Interviewer: The target is the S1 motif domain of 4-hydroxy-3-methylbut-2-enyl diphosphate reductase from Fusobacterium nucleatum subsp. nucleatum: GTTVEKKIKTVADFGLFIELIKGIDGFIPTQFASKEFIKNIRDKFSEGDVVKAQVVEVNKETQKIKLSIK

The starting design is an antibody Fv: VH: QVQLVQSGAEVKKPGASVKVSCKASGYLDKKVAMHWVRQAPGQGLEWMGWIDFIGGFENYAQKVQGRVTMTADTSTSTAYMDLRSLRSDDTAVYYCARIRPRTDDTVWGQGTTVTVSS VL: DIVMTQTPLSLSVTPGQPASISCKSSQSVVASNGNTDLYWYLQKPGQPPQLLIYEVSKRASGVPDRFSGSGSGTDFTLKISRVEAEDVGIYYCMQNIYNLLTFGQGTKVEIK

Predicted complex (target, then binder):
Amino acid sequence: GTTVEKKIKTVADFGLFIELIKGIDGFIPTQFASKEFIKNIRDKFSEGDVVKAQVVEVNKETQKIKLSIK
Amino acid sequence: QVQLVQSGAEVKKPGASVKVSCKASGYLDKKVAMHWVRQAPGQGLEWMGWIDFIGGFENYAQKVQGRVTMTADTSTSTAYMDLRSLRSDDTAVYYCARIRPRTDDTVWGQGTTVTVSS
Amino acid sequence: DIVMTQTPLSLSVTPGQPASISCKSSQSVVASNGNTDLYWYLQKPGQPPQLLIYEVSKRASGVPDRFSGSGSGTDFTLKISRVEAEDVGIYYCMQNIYNLLTFGQGTKVEIK
């Protein structure tokens, strides 16, 4: 449930990677990147953009962290 | 142009596991996910999920959730699909596919036949 | 989950005659900007699926102009203006909303 404000590291066709701390990235799948359905995530987001996102899932064993902009 | 080459046919007994590989040759655009799709004999196409080559994040179809693990090895440009607790209705041809959304940039592997029988 | 429903499930066509396949989605597959993630594939016997149409009506590279797609909202149609022997196979519609794919049941097209 934690909210973070971080820079987008990578924009991919399936979602956004953000750098939470050095060496640890979080992932925002495309369905969690906007309240509206968007055709191409690359039209709305660029590497380096700052986004405010909420943690929605943490897998402590794999260190995979999913977030949502919604 | 990328080519997808899959591992060979497998014959398994119920309760076993199978791991199918899918190697990309040529340039691998890591910003495009790898999908897995299966097709039982005489049946239609069934999406199983996708895996990414950047962070190893996955998304599985509800029907296979809990029995499937998809992984990606970026050093070899190879995706894997591991299906556990096999049943006879898992008999199918398993395809990997790279599908760039909203384009005709789509590549399918040749398919891997998995037969589950007693 | 978005369910894709095709009709008919089987079609037997005299060569040179037209064919039409309907695909209906259980939910809208239209993006907020009006674009639609709707695709048509042909699977010829013994082969992986091959893309025919993307974004409802755009032909993939190398696809003959006898293939056309149309539709909006939840109702989509693939038409073959004159069926040829090489068109035999199973046709699938597919949606690709958020990379969460679903396929129709398939329509088998045969030459009679």

What does the site look like?

Designer: Target Phe14, Phe17 and Phe27 form an aromatic patch beside Lys64, covered by CDR-H2. A target loop carrying Phe37 and Lys39 faces VL and CDR-H3, and target Asp13 pairs with VH Arg100. Binder residues are marked VH or VL, numbered sequentially along each chain, and unmarked residues are the target's. All structures and outcomes here are computed predictions, not measurements.

Interviewer: How does VH Asp52Glu fare?

Designer: It ranks higher and becomes the working design. Both acids lie against target Phe14, and VH Phe57 loses its contact with Lys66. The extra methylene may fit the aromatic patch better, but the contacts do not clearly explain the gain.

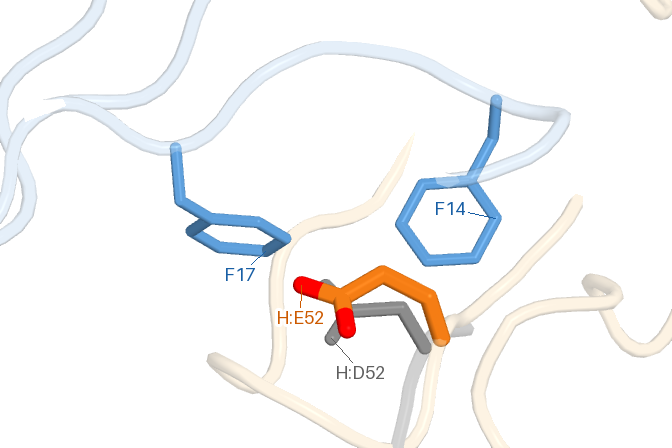
VH Asp52Glu beside target Phe14 and Phe17, with the old side chain gray, the new one orange and target residues blue. Here and below, any dashes link polar atoms that lie close in one sampled model; the text goes by what most predictions agree on, which may be fewer bonds.

Interviewer: What about VL Asn35Glu?

Designer: It ranks about the same and is not kept. The asparagine only grazes target Lys39, whereas glutamate forms a salt bridge with it. The cost of stripping water from both charges may offset their attraction.

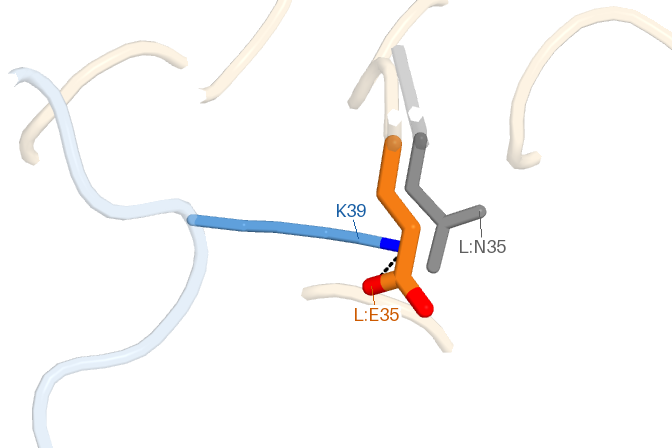
VL Asn35Glu beside target Lys39.

Interviewer: And VH Lys31Asp and Glu52Asp with VL Tyr98Gln?

Designer: That ranks far lower. In the working design, VH Lys31 meets target Ala12 and the Asp13 backbone, VH Glu52 meets Phe14, and VL Tyr98 covers Thr30, Gln31 and Phe37. The variant cannot be placed reliably on the target, so its contacts are unknown and no single edit can be blamed.

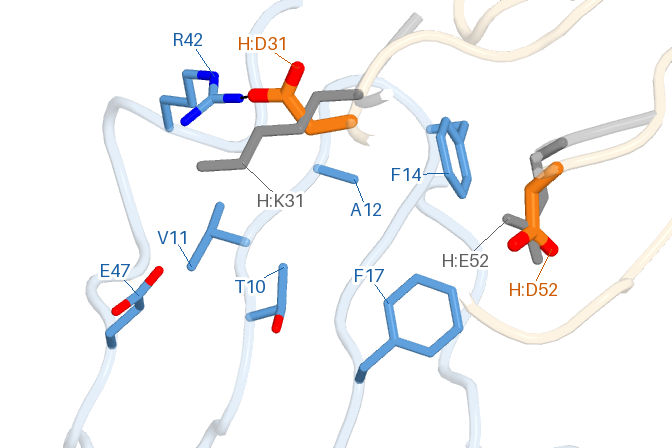
VH Lys31Asp and Glu52Asp near target Ala12, Phe14, Arg42 and Glu47.

Interviewer: What happens with VH Glu52Tyr, VH Phe57Leu and VL Ile97Val?

Designer: This also ranks far lower, with no dependable model of the complex. VH Phe57 ordinarily spans target Phe17, Phe27, Lys64 and Ile65, and VL Ile97 touches Phe37. Shrinking both could loosen the packing, while tyrosine could crowd Phe14, but that is inference.

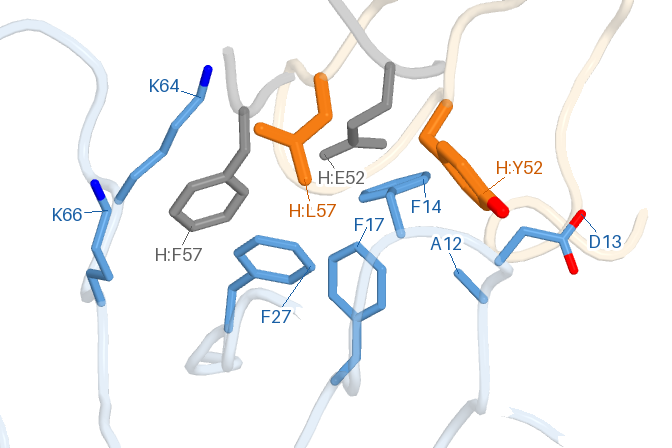
VH Phe57Leu and Glu52Tyr near target Phe14, Phe17, Phe27 and Lys64.

Interviewer: How about VH Ile54Phe with VL Ala31Phe and Tyr98Trp?

Designer: The set ranks lower. VH position 54 trades target Phe14 for Thr10 while keeping Phe17. VL Phe31 reaches Phe37 and Ile38 as well as Lys39, and VL Trp98 keeps the tyrosine's partners. Losing Phe14 may matter, though the edits cannot be separated.

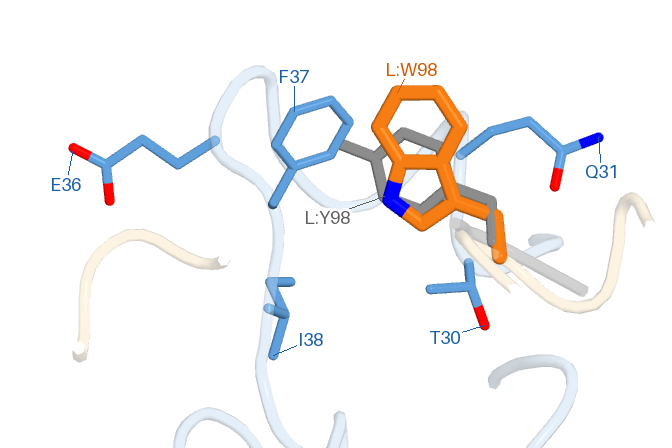
VL Tyr98Trp beside target Thr30, Gln31 and Phe37.

Interviewer: And VH Arg102Trp with VL Ser32Met and Tyr98Gln?

Designer: The ranking holds level, so the working design stays. VH Trp102 preserves the hydrogen bond to the target Lys39 backbone and exchanges Asn40 for Phe37. VL Met32 adds contact with Glu36 and a backbone hydrogen bond to Phe37. VL Gln98 retains the tyrosine's partners, suggesting a ring is dispensable there in this combination.

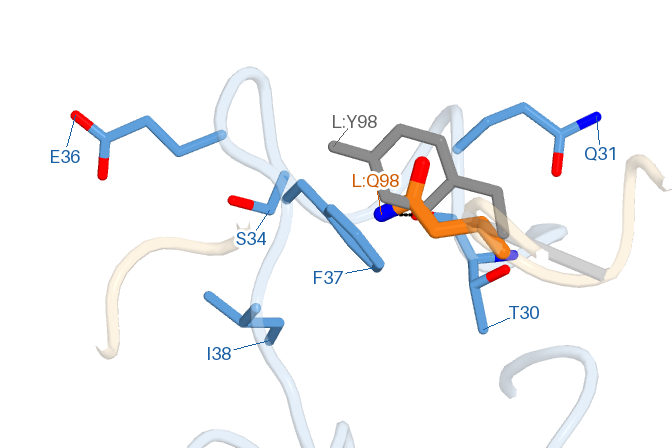
VL Tyr98Gln beside target Thr30, Gln31 and Phe37.

Interviewer: What does VH Pro101Ser do?

Designer: It ranks about level and is set aside. Proline rests on target Asp13, while serine bonds to it through its backbone. VH Arg102 gains a salt bridge with Asp43, but VL Asn99 loses its bond to the Asp13 backbone, so the changes may cancel.

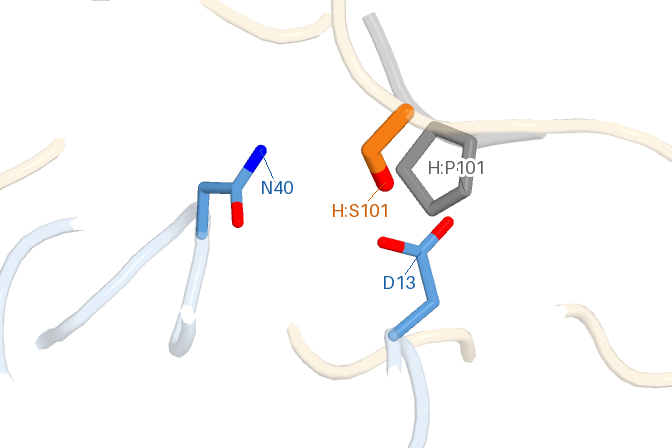
VH Pro101Ser near target Asp13 and Asn40.

Interviewer: Where do VH Glu52Leu and Arg102Ser land?

Designer: Far lower. They replace the glutamate against target Phe14 and the arginine that meets Lys39 and Asn40, altering both halves of the site at once. No trustworthy arrangement emerges, so contacts cannot show which edit matters.

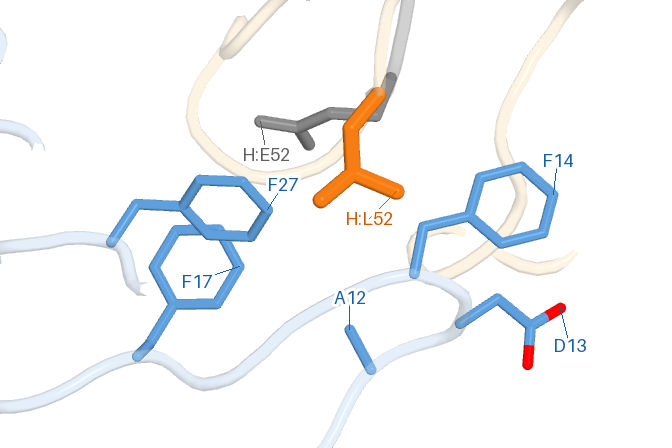
VH Glu52Leu near target Phe14, Phe17 and Phe27.

Interviewer: What about VH Glu58Tyr with VL Ser32Thr and Tyr98Arg?

Designer: This trial ranks lower. VH Glu58 has a salt bridge with target Lys64, and tyrosine finds no lasting partner in its place. VL Thr32 bonds to the Phe37 backbone, while VL Arg98 gives up Thr30. The missing salt bridge is a plausible cause, though it is not isolated.

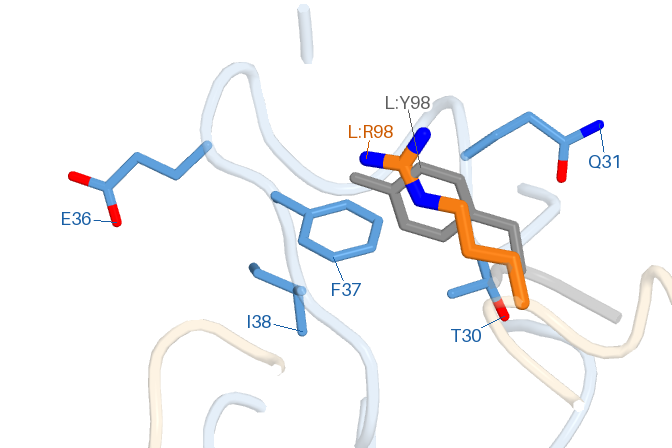
VL Tyr98Arg near target Thr30, Gln31 and Phe37.

Interviewer: And VL Ser32Thr alone?

Designer: The rank is essentially unchanged, and serine stays. A glancing contact with target Phe37 becomes hydrogen bonding to its backbone, without evident benefit. That points toward the other two edits in the previous trial.

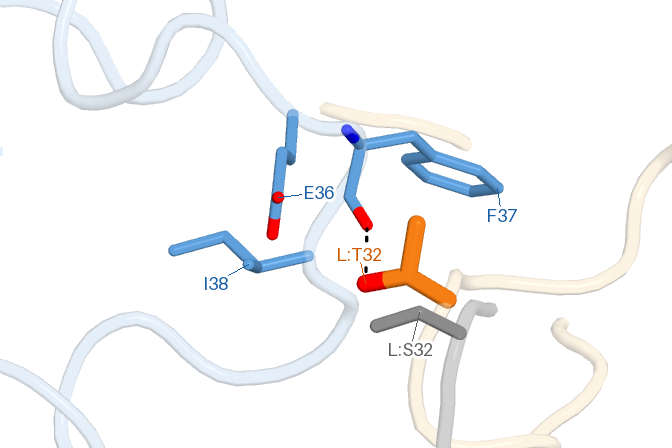
VL Ser32Thr beside target Glu36, Phe37 and Ile38.

Interviewer: How do VH Lys31Ser, VH Arg102Thr and VL Tyr98Leu fare?

Designer: Together they rank lower. VH Ser31 keeps target Ala12 and Asp13 while removing a positive charge near Arg42, and VL Leu98 adds Ile38. However, VH Thr102 loses Lys39 and only brushes Asn40, which may outweigh those changes.

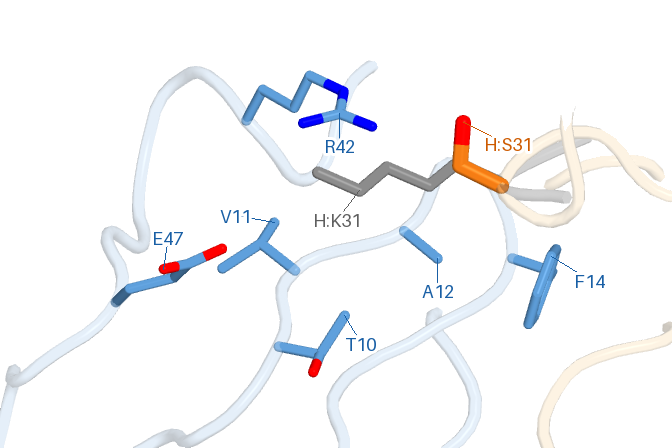
VH Lys31Ser near target Ala12, Arg42 and Glu47.

Interviewer: What about VH Arg102Asn with VL Val29Leu and Asn35Glu?

Designer: That ranks higher, and all three enter the working design. VH Asn102 still touches target Lys39, though without the arginine's backbone bond or Asn40 contact. VL Glu35 settles against Lys39, and VL Leu29 just reaches Phe37. Removing a positive charge and adding a negative one plausibly suits the lysine, but VL Asn35Glu alone makes no difference, so the credit goes to the combination.

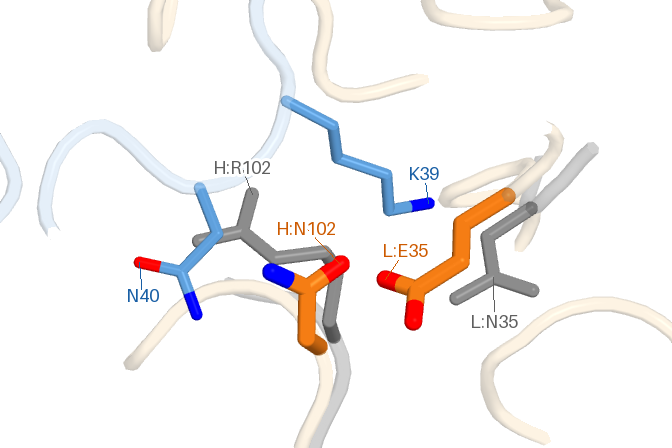
VH Arg102Asn and VL Asn35Glu beside target Lys39 and Asn40.

Interviewer: And VH Glu52Asp with VL Thr36Ser and Asp37Asn?

Designer: It roughly ties, and none is kept. VH Asp52 still meets target Phe14, VL Ser36 loses a faint touch on Lys39, and VL Asn37 gains Phe37. Either the VL edits compensate for the shorter acid, or its length matters less in this background.

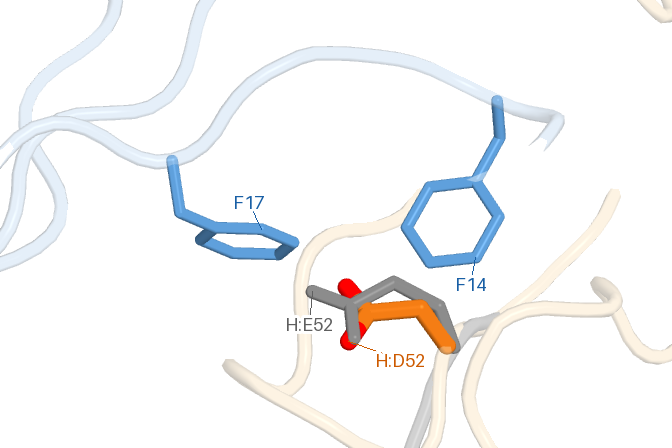
VH Glu52Asp beside target Phe14 and Phe17.

Interviewer: What comes of VH Lys31Trp with VL Glu35Gly?

Designer: The pair ranks lower. Tryptophan lies against target Thr10 and Ala12, but the backbone bond with Asp13 and a salt bridge with Glu47 disappear. Glycine leaves little contact with Lys39, although VL Asn33 picks up that residue's backbone. Either loss could contribute.

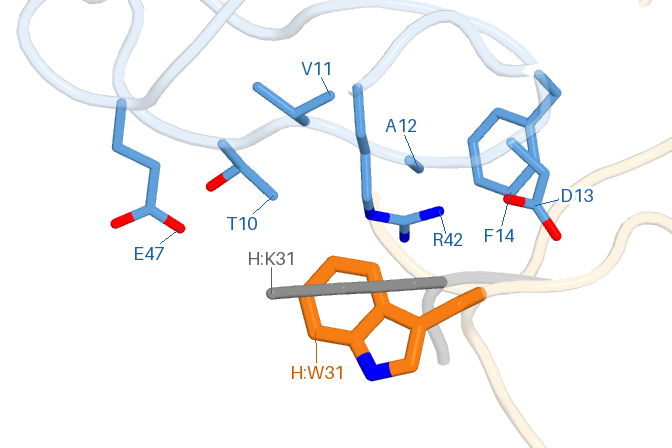
VH Lys31Trp near target Thr10, Ala12, Asp13 and Glu47.

Interviewer: How about VH Pro101His with VL Tyr98Arg?

Designer: There is no real change in rank, so neither carries forward. Histidine touches target Asp13 as proline does, but VH Arg100 loses its salt bridge there. VL Arg98 trades Thr30 for hydrogen bonds to the backbones of Ser34 and Glu36, perhaps balancing that loss.

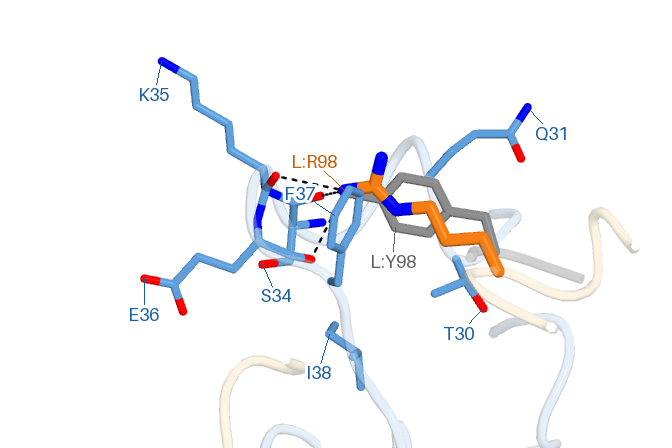
VL Tyr98Arg near target Gln31, Ser34, Glu36 and Phe37.

Interviewer: And VL Ala31Tyr with VL Tyr98Phe?

Designer: They rank higher and join the working design. VL Tyr31 adds target Ile38 to the alanine's Phe37 and Lys39. VL Phe98 keeps Thr30, Gln31 and Phe37, its backbone now bonds to Thr30, and VL Leu100 reaches Gln31. Fuller coverage of this surface may help. Yet the earlier trial with VL Phe31 covers the same loop and ranks lower, so a ring there is no guarantee.

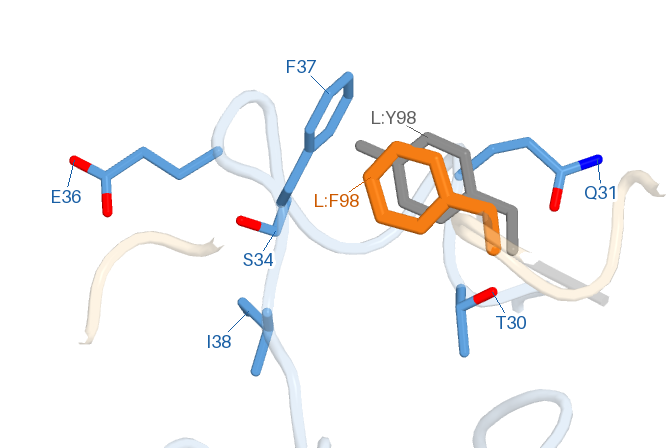
VL Tyr98Phe beside target Thr30, Gln31 and Phe37.

Interviewer: What about VH Val32Tyr, VH Phe57Glu and VL Glu35Arg?

Designer: The result ranks far lower. VH Tyr32 makes firmer contact with target Asp13, but VH Arg100 loses its salt bridge there. VH Glu57 drops Ile65 and Lys66 and puts a charge against Phe17 and Phe27. VL Arg35 forfeits the salt bridge that glutamate now makes with Lys39. An acid on an aromatic patch and a base near lysine both look unfavorable, though their shares are unknown.

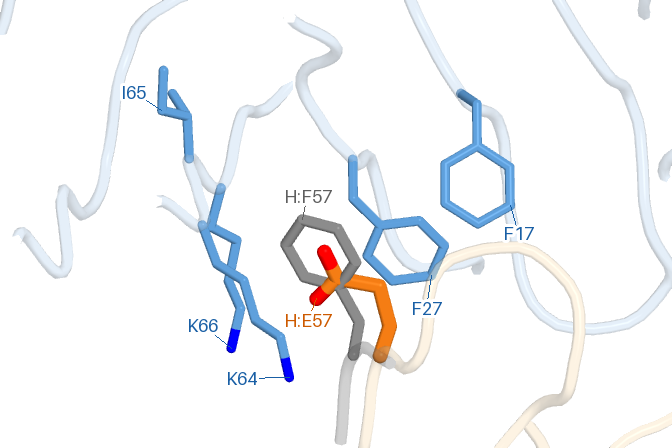
VH Phe57Glu near target Phe17, Phe27, Lys64, Ile65 and Lys66.

Interviewer: Which design is best overall?

Designer: It carries VH Asp52Glu and Arg102Asn with VL Val29Leu, Ala31Tyr, Asn35Glu and Tyr98Phe. It ranks far higher than the start, and its interface is predicted with moderate confidence: VH: QVQLVQSGAEVKKPGASVKVSCKASGYLDKKVAMHWVRQAPGQGLEWMGWIEFIGGFENYAQKVQGRVTMTADTSTSTAYMDLRSLRSDDTAVYYCARIRPNTDDTVWGQGTTVTVSS VL: DIVMTQTPLSLSVTPGQPASISCKSSQSLVYSNGETDLYWYLQKPGQPPQLLIYEVSKRASGVPDRFSGSGSGTDFTLKISRVEAEDVGIYYCMQNIFNLLTFGQGTKVEIK

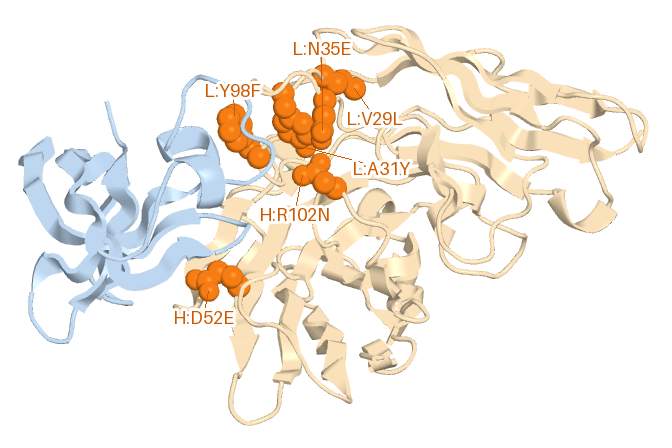
The final complex, with the target pale blue, the binder pale orange and side chains that differ from the start as orange spheres.

Interviewer: What does this target want from a binder?

Designer: The predictions favor hydrophobic cover over target Phe14, Phe17 and Phe27, supplied by VH Trp50, Ile54 and Phe57, with glutamate at VH position 52. Around that patch, VH Glu58 pairs with Lys64, VH Arg100 pairs with Asp13, and VH Lys31 bonds backbone to backbone with Asp13.

Around target Phe37, they favor VL Tyr31 and Phe98 together, beside VL Ile97, although VL position 98 tolerates polar residues in some combinations. Target Lys39 appears best served by the acids VL Glu35 and Glu55, plus a neutral side chain that still reaches it, such as VH Asn102.

Avoid shrinking or charging VH Phe57, putting leucine or tyrosine at VH position 52, replacing VH Lys31 or Glu58, shortening VH position 102 to serine or threonine, and placing arginine or glycine at VL position 35. These cautions all come from combined edits, so each remains an inference about predicted binding.